# Fitting a helical minibinder to 3-methyladenine DNA glycosylase

This site on 3-methyladenine DNA glycosylase, a DNA repair enzyme from Alphaproteobacteria, mixes nonpolar helix surfaces with exposed backbone and charges of both signs. A binder has to cover the greasy parts while leaving the nearby polar groups with partners or access to water. All structures and binding outcomes here are computed, and none is measured.

Target sequence: MRDFAEIEAIAVGRKGAGMLEGLIQPVAVEELAAKPLSVWLEAMAKAIFQAGFSWSVIDAKWPGVQAAFAGFDPGKLALWHDDDMARLLADPGIVRNGAKISAVLENAVFLMALQGETGDAAGHLAHWPGADQAGFLALLGKRGARLGGNTGQRVCRMVGRDSYVLSDDVVKRLVIEGVIEGPPSSAKAMGRVQAAFNLWADQSGRSLAQISQILAQSVD

Starting binder: SKEIVEELKIIMIKIIAYLYSKVRKLKKIYPDDENKKILEKLENIVDMLNYLFEEIIDKLKKIAK

This is the structural model for those sequences.
Amino acid sequence: MRDFAEIEAIAVGRKGAGMLEGLIQPVAVEELAAKPLSVWLEAMAKAIFQAGFSWSVIDAKWPGVQAAFAGFDPGKLALWHDDDMARLLADPGIVRNGAKISAVLENAVFLMALQGETGDAAGHLAHWPGADQAGFLALLGKRGARLGGNTGQRVCRMVGRDSYVLSDDVVKRLVIEGVIEGPPSSAKAMGRVQAAFNLWADQSGRSLAQISQILAQSVD
Amino acid sequence: SKEIVEELKIIMIKIIAYLYSKVRKLKKIYPDDENKKILEKLENIVDMLNYLFEEIIDKLKKIAK
Repeated sequence: MRDFAEIEAIAVGRKGAGMLEGLIQPVAVEELAAKPLSVWLEAMAKAIFQAGFSWSVIDAKWPGVQAAFAGFDPGKLALWHDDDMARLLADPGIVRNGAKISAVLENAVFLMALQGETGDAAGHLAHWPGADQAGFLALLGKRGARLGGNTGQRVCRMVGRDSYVLSDDVVKRLVIEGVIEGPPSSAKAMGRVQAAFNLWADQSGRSLAQISQILAQSVD
Repeated sequence: SKEIVEELKIIMIKIIAYLYSKVRKLKKIYPDDENKKILEKLENIVDMLNYLFEEIIDKLKKIAK
């Protein structure tokens, strides 16, 4: 496994040093902790609806989606039942994908459960250590609905939580470096990814998002 | 019948909404990773049924005047 300086030099050699000026700046943890749960639920919904679908169609419909889901208030959505589901399935102003609609309602329940367990779900999500980002993503994938894989990573990018995004190019670099054998889908593979990112963060002082961006630029 | 097709649409939407709600309840009862995967497959079957219902209703609306 190369030191991060070597990988960064490859990326700079391919794209020029100007690439480093466009790196993502994650939101400060205290600012993230101050975001209401409706911000998290809305990001979850948008990432779920965008998955495998036209992002431009989702973006155009988004004001209608916000209205249909009551501004993504998880306290309201967690109380919704089959009559509310029928109303949503009949709403022409949204993308009427029933499993995705159902996942939004499940994620409202998840966020309210987390609020009850911790006393401050938003703070809990914001203060989860970056050195255990794989554990954070595992929480979303296990306890949330349809938040596994890159969907949970995209939620992080939407709310400003520091995260890698394991794009095809990032996975290519991770395979070249011997960290993984292909797109990671197991807890063990994600643990290897996290360990590599932690080492590279220690070497470089860069965030997970910035390391992810530089890895993506280091391959063809 | 336009009226019959519209009544069928309403009934189908209610049945589909009920099925999704039951899958959500089962996910709460069986939250472990293996059962969650099985229940997501069941949910995808409900998606297929909903898609077919919408397609059939759309075609019946074109036949009904």

Binder positions run from 1 to 65, and every residue mentioned from 82 upward belongs to the target. The binder's first helix lies across Met85, Ala86, Leu89 and Ala90 and reaches Ser102 and Glu106. Its second helix meets Ala99 and the loops carrying Arg96 and Arg146.

## Trial 1

Serine goes in place of Asp47, which rests against Ala99 and hydrogen-bonds to its backbone. Predicted binding is much weaker, and aspartate stays. Ser47 only grazes Ala99, and the salt bridge between Glu43 and Arg146 disappears. Serine is probably too short to hold the second helix here.

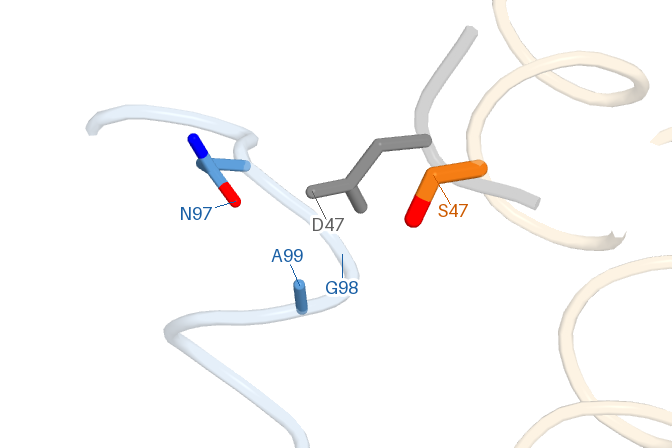
Serine in place of Asp47 near Asn97, Gly98 and Ala99, with the old side chain gray, the new one orange and target residues blue. Dashes in these pictures mark polar contacts in a single prediction; the text counts only contacts that most of the models share.

## Trial 2

Phenylalanine goes in place of Asn50, which hardly reaches Leu89 and Arg96. The mutation is predicted to be helpful, and this becomes the best design so far. Phe50 packs against both residues, likely because its broad ring can cover the leucine and the arginine's hydrocarbon stem together.

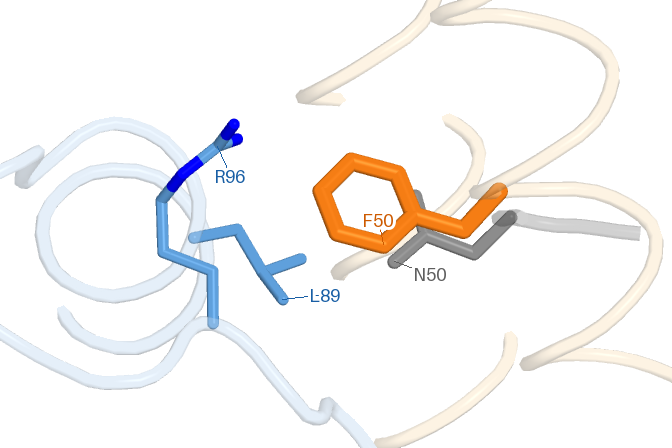
Phenylalanine in place of Asn50, beside Leu89 and Arg96.

## Trial 3

This trial puts valine in place of Ile16, proline in place of Lys27, threonine in place of Asn44 and histidine in place of Phe50. The old residues respectively touch Leu89, pair with Glu106, hydrogen-bond to Arg146 and cover Leu89 and Arg96. The variant comes out far behind in the prediction, with no reliable placement on the target. Proline may disrupt the first helix, but the four effects cannot be separated.

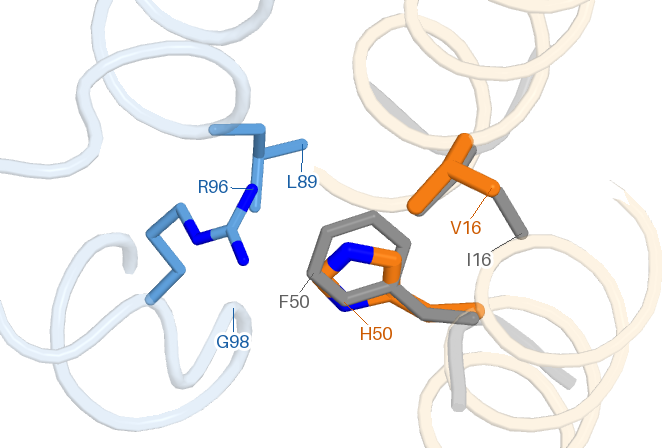
Histidine in place of Phe50 and valine in place of Ile16, with Leu89, Arg96 and Gly98.

## Trial 4

Lysine goes in place of Tyr18, which skims Asp82, and phenylalanine in place of Tyr20, which lies against Met85, Leu89, Gly98 and Ser102. Asparagine returns in place of Phe50, the ring on Leu89 and Arg96. Predicted binding is about unchanged, so nothing carries forward. Lys18 forms a salt bridge with Asp82, Phe20 trades Leu89 for Ala99, and Asn50 makes little contact. Gains elsewhere may offset the lost ring.

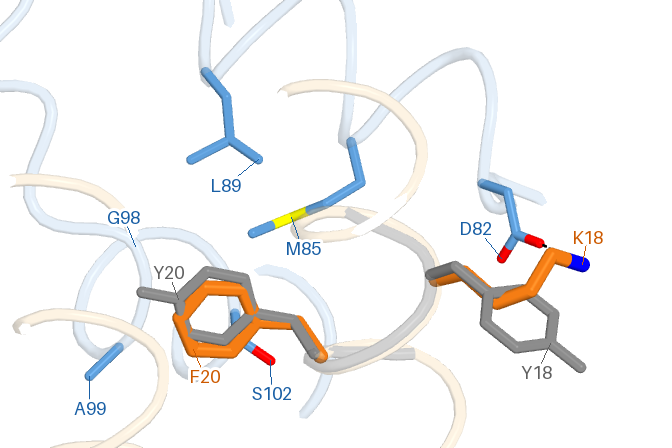
Phenylalanine in place of Tyr20 and lysine in place of Tyr18, near Asp82, Met85, Leu89 and Ala99.

## Trial 5

Arginine goes in place of Tyr18, at the edge of Asp82; aspartate in place of Asn44, which hydrogen-bonds to Arg146; and asparagine in place of Asp47, which holds Ala99. Predicted binding is stronger, and all three carry forward.

Asp44 makes a salt bridge with Arg146, while Asn47 leans on Asn97 and hydrogen-bonds to the Gly98 backbone. Arg18 stays peripheral. Elsewhere, Asp33 pairs with Lys142, and Tyr20 and Tyr51 gain backbone hydrogen bonds. Better polar matching probably contributes, though no mutation is isolated.

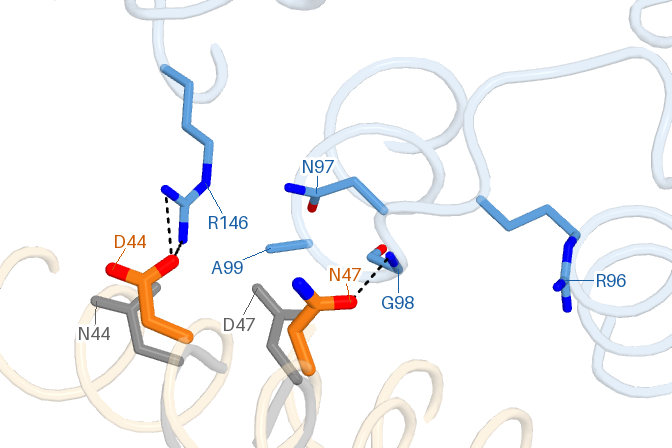
Asparagine in place of Asp47 and aspartate in place of Asn44, with Asn97, Gly98, Ala99 and Arg146.

## Trial 6

Leucine goes in place of Ile4, which has no lasting target contact, and aspartate in place of Glu40, which packs against Arg146 and bonds to it through the binder's backbone. Glutamine goes in place of Glu43, which touches Ala99 and pairs with Arg146 but sits near the like charge of Glu106. The set is predicted to be harmful. Leu4 remains uninvolved, Asp40 loses contact, and Gln43 keeps only Ala99. Giving up two links to Arg146 is a plausible cause.

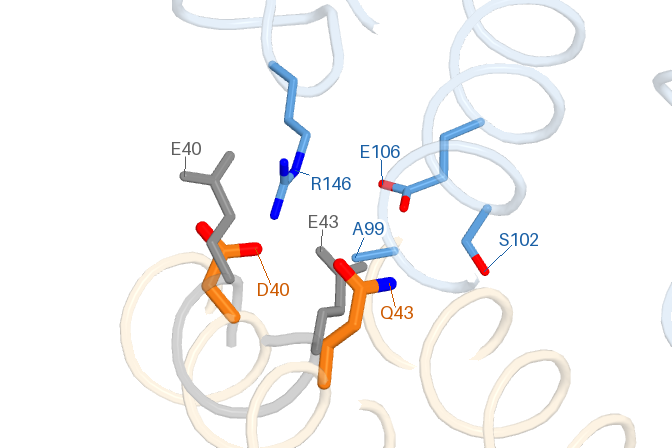
Glutamine in place of Glu43 and aspartate in place of Glu40, near Ala99, Glu106 and Arg146.

## Trial 7

Here leucine is in place of Ala17, glutamate in place of Asp33, proline in place of Glu43 and leucine in place of Asn47. The originals respectively meet Met85 and Ala86, Lys142, Ala99 and Arg146, and Asn97 and Gly98. Predicted binding is far weaker, and the model cannot settle on a complex. Crowding at 17 or a proline within the second helix could each be responsible.

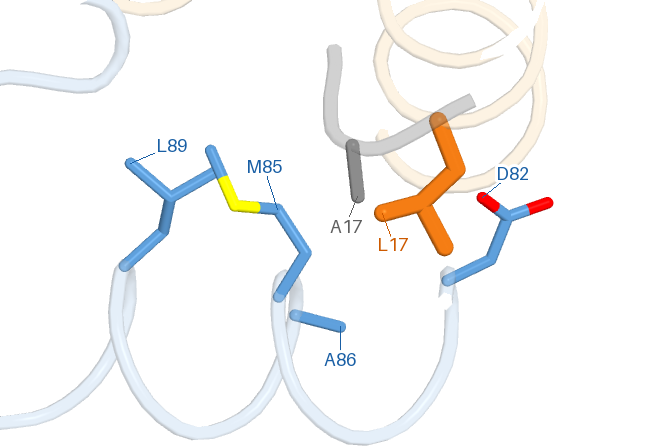
Leucine in place of Ala17, facing Met85, Ala86 and Leu89.

## Trial 8

Lysine goes in place of Ile13, which covers Ala86, Leu89 and Ala90, and aspartate in place of Phe50, on Leu89 and Arg96. Arginine goes in place of both Glu40, beside Arg146, and Asn47, beside Asn97 and Gly98. In the prediction, this variant falls far behind. Lys13 retains only Leu89, Asp50 scarcely touches it, Arg47 lacks the backbone bond, and Arg40 brings positive charge close to Arg146. Lost nonpolar cover and repulsion likely combine.

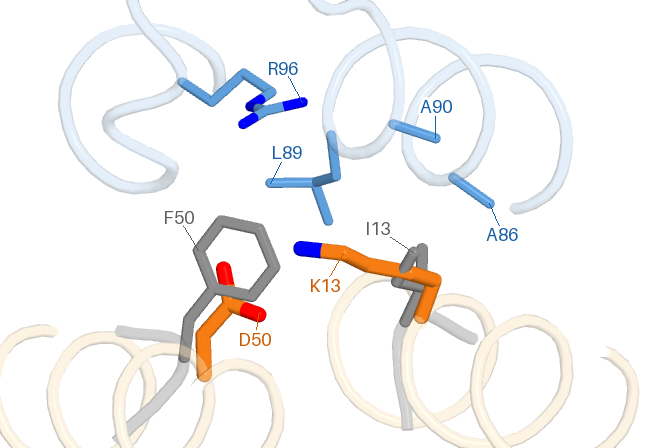
Lysine in place of Ile13 and aspartate in place of Phe50, with Ala86, Leu89, Ala90 and Arg96.

## Trial 9

Glutamine goes in place of Glu43 and glutamate in place of Asp44, both partners of Arg146. Leucine goes in place of Phe50, on Leu89 and Arg96, and tyrosine in place of Glu54, which pairs with Arg96. Predicted binding is weaker. Neither Gln43 nor Glu44 holds Arg146, and Leu50 touches only Leu89. Tyr54 packs against Arg96 and bonds to the Leu89 backbone, apparently too little to make up for the lost salt bridges.

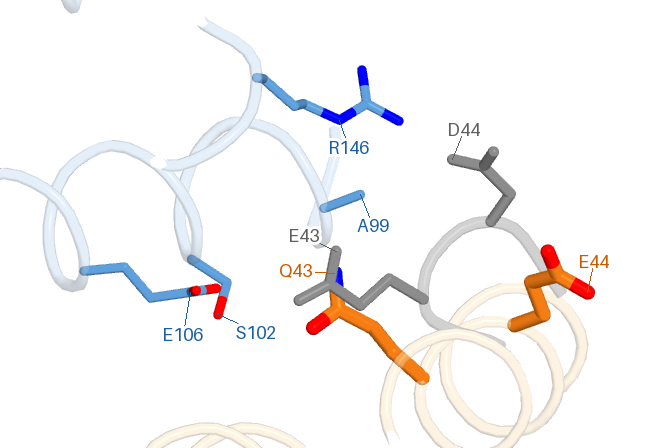
Glutamine in place of Glu43 and glutamate in place of Asp44, near Ala99, Glu106 and Arg146.

## Trial 10

Glutamate goes in place of Tyr51, which hydrogen-bonds to the Arg96 backbone. The mutation is predicted to be harmless but brings no gain, so tyrosine stays. Glu51 finds no lasting partner, suggesting that the original bond adds little.

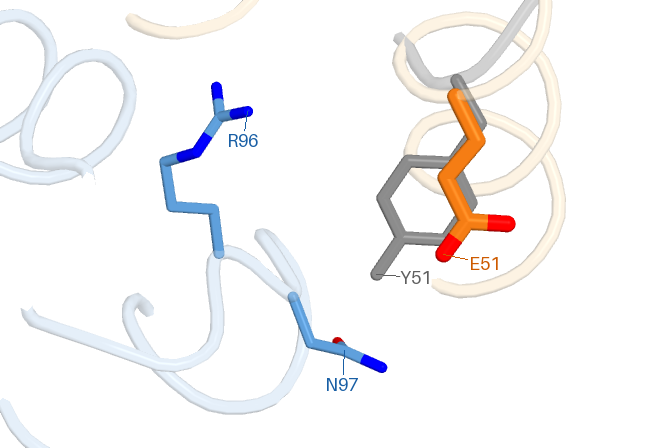
Glutamate in place of Tyr51, beside Arg96 and Asn97.

## Trial 11

Phenylalanine goes in place of Tyr20, which touches Met85, Gly98, Ala99 and Ser102 and bonds to the Ala99 backbone. Glycine goes in place of Ser21, which hydrogen-bonds to Asp82, and isoleucine in place of Glu34, which has no regular contact. Glutamine goes in place of Glu43, between Arg146 and Glu106. The variant comes out ahead in the prediction and becomes the best design so far.

Phe20 packs against Met85, Leu89, Gly98 and Ala99, while Gly21 and Ile34 contribute little contact. Gln43 hydrogen-bonds to Glu106, replacing a likely repulsion. Unlike in trials 6 and 9, Glu40 and Asp44 both remain to hold Arg146, which may make the neutral amide affordable. The credit belongs to the set.

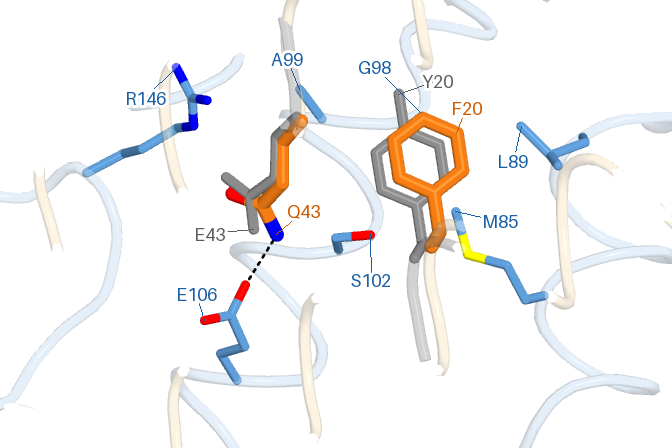
Phenylalanine in place of Tyr20 and glutamine in place of Glu43, with Met85, Leu89, Ala99, Glu106 and Arg146.

## Trial 12

Leucine goes in place of Ala17, against Met85 and Ala86, and tyrosine in place of Phe20, in the patch between Met85 and Ala99. Leucine also goes in place of Lys36, which hydrogen-bonds to the backbone of Gly141, Lys142 and Gly144. The combination is predicted to be very harmful, and no dependable binding position emerges. Earlier designs accommodate Tyr20, so bulk at 17 or loss of the lysine's amine is more suspect.

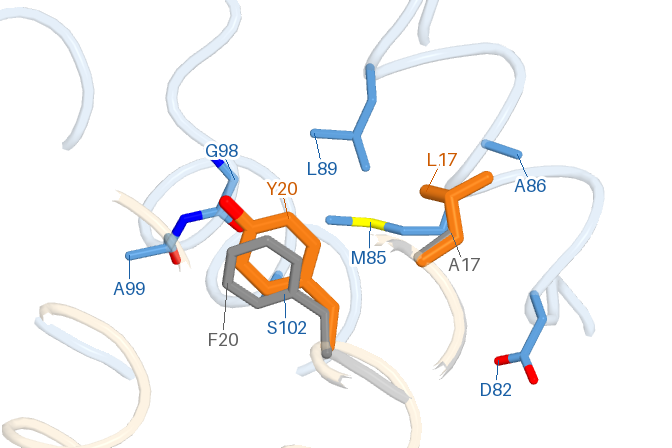
Leucine in place of Ala17 and tyrosine in place of Phe20, overlaid on the earlier design's pose near Met85, Ala86 and Ala99.

## Trial 13

Methionine goes in place of Asn47, which touches Asn97 and bonds to the Gly98 backbone. Predicted binding is weaker. Met47 keeps the Asn97 contact but loses the hydrogen bond. Together with trial 1, this suggests that position 47 needs both a polar tip and enough reach to meet the backbone.

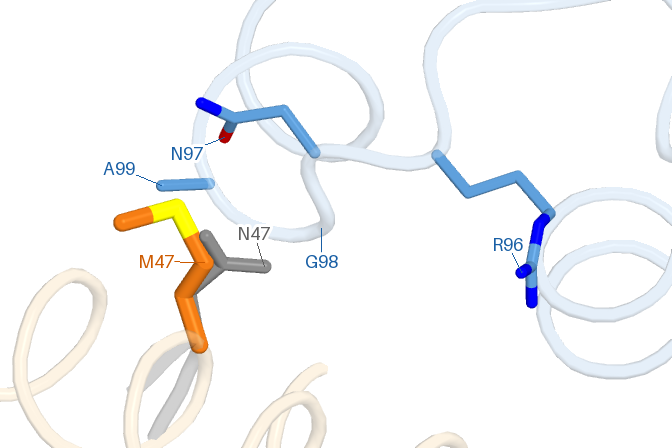
Methionine in place of Asn47, beside Asn97, Gly98 and Ala99.

## Trial 14

Isoleucine goes in place of Phe20, which spans Met85, Leu89, Gly98 and Ala99. It comes out behind in the prediction. Ile20 reaches only Met85 and Gly98, and the hydrogen bonds from Arg24 to Ser102 and from Gln43 to Glu106 are lost. The ring's breadth seems to matter beyond being nonpolar.

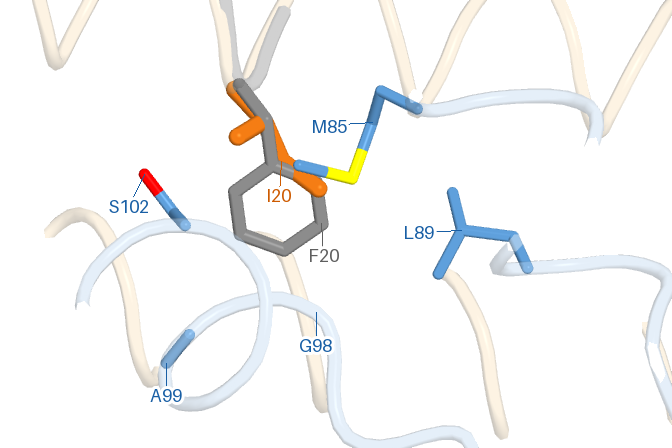
Isoleucine in place of Phe20, with Met85, Leu89, Gly98 and Ala99.

## Trial 15

Threonine goes in place of Phe20, on the same patch. This mutation is predicted to be harmful. Thr20 touches only Met85, and Arg24 stops packing against Ser102 and Leu105. A small side chain probably leaves the space underfilled.

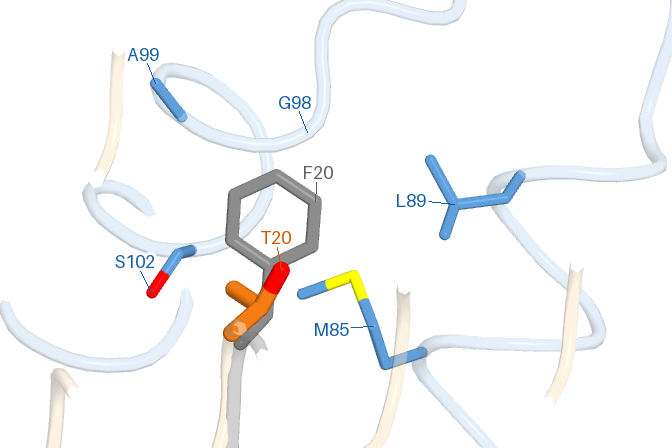
Threonine in place of Phe20, with Met85, Leu89, Gly98 and Ala99.

## Trial 16

Lysine goes in place of Arg18, which brushes Asp82; arginine in place of Lys27, which pairs with Glu106; and asparagine in place of Phe50, on Leu89 and Arg96. Predicted binding is much weaker, and the binder's placement is uncertain. Losing the ring may contribute, yet trial 4 tolerates both Lys18 and Asn50. Arg27 or the changed surroundings could matter, and no contacts are available to decide.

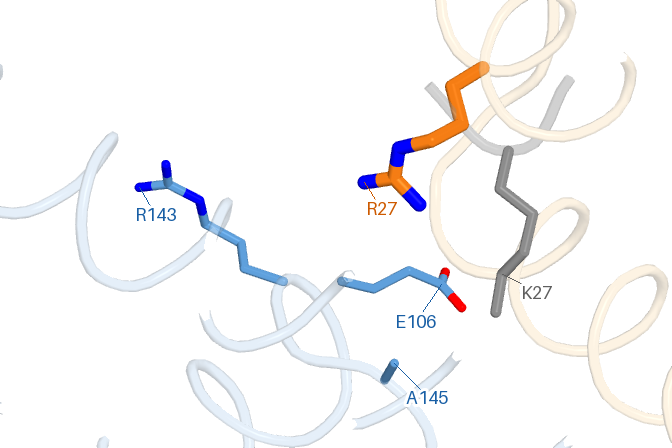
Arginine in place of Lys27, overlaid on the earlier design's pose near Glu106, Arg143 and Ala145.

## Trial 17

This trial puts lysine in place of Ile16, methionine in place of Lys28, histidine in place of Glu40 and aspartate in place of Glu54. The originals respectively pack against Leu89, graze Val109, hold Arg146 and pair with Arg96. The variant comes out far behind in the prediction. Lys16 and His40 keep their partners, but Met28 and Asp54 have none, and Phe20 slips off Leu89. Charge beside Leu89 and an acid too short for Arg96 are possible causes.

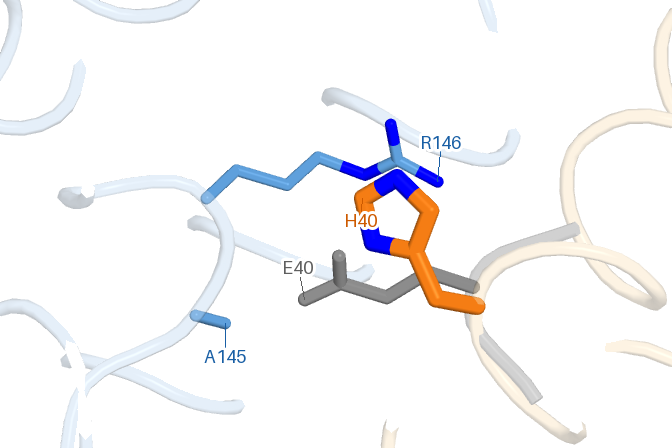
Histidine in place of Glu40, beside Ala145 and Arg146.

## Trial 18

Isoleucine goes in place of Ala17, on Met85 and Ala86, and aspartate in place of Asn47, on Asn97 and Gly98. Lysine goes in place of Arg24, which bonds to Ser102 and also packs against Leu105 and Glu106. Predicted binding is far weaker, with no trustworthy model of the complex. The starting design accommodates Asp47, so crowding at 17 or loss of arginine's broad tip seems likelier.

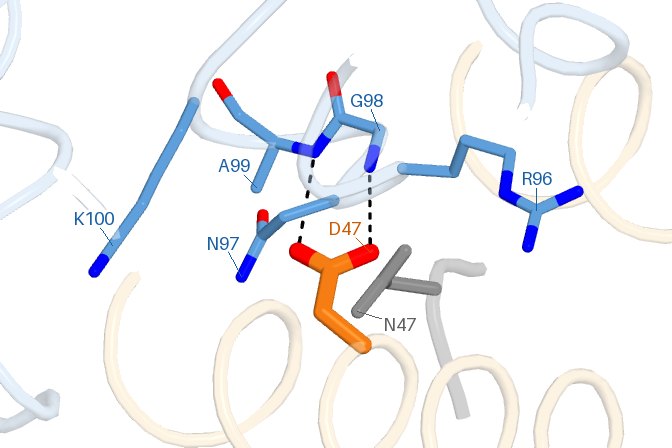
Aspartate in place of Asn47, near Asn97, Gly98, Ala99 and Lys100.

## The best design and what the target wants

The best design overall comes from trial 11. It carries Arg18, Phe20, Gly21, Ile34, Gln43, Asp44, Asn47 and Phe50, and its predicted binding is much stronger than the starting design's, with a confidently modelled interface.

Final binder: SKEIVEELKIIMIKIIARLFGKVRKLKKIYPDDINKKILEKLQDIVNMLFYLFEEIIDKLKKIAK

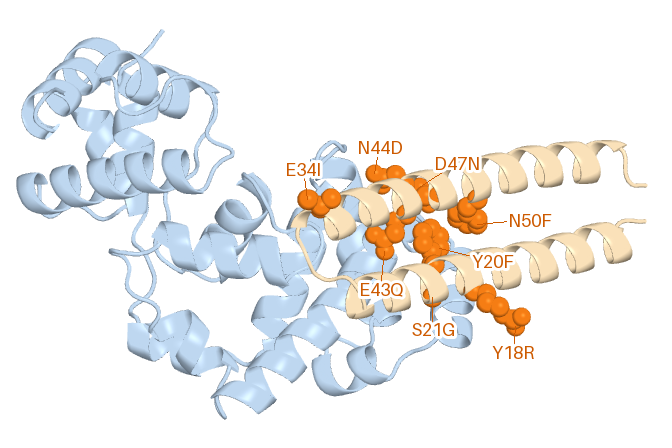
The final complex, with the target pale blue, the binder pale orange and side chains that differ from the start as orange spheres.

The predictions favor a nonpolar center over Met85, Ala86, Leu89 and Ala90, built from Ile13, Ile16, a small Ala17 and aromatic rings at 20 and 50. Single mutations most directly support those rings and a backbone-bonding side chain at 47, here asparagine.

Around the center, the favored design matches polar groups. Arg24 meets Ser102, Lys27 and neutral Gln43 meet Glu106, and Lys36 binds the backbone around Gly141 to Gly144. Glu40 and Asp44 hold Arg146, and Glu54 pairs with Arg96. Tyr51 appears replaceable.

The predictions argue against shrinking the ring at 20 or putting serine or methionine at 47. With less certainty, since these mutations only appear in combinations, they also disfavor bulk at 17, prolines within the helices, charges on the nonpolar center, and positive charge or lost partners beside Arg146.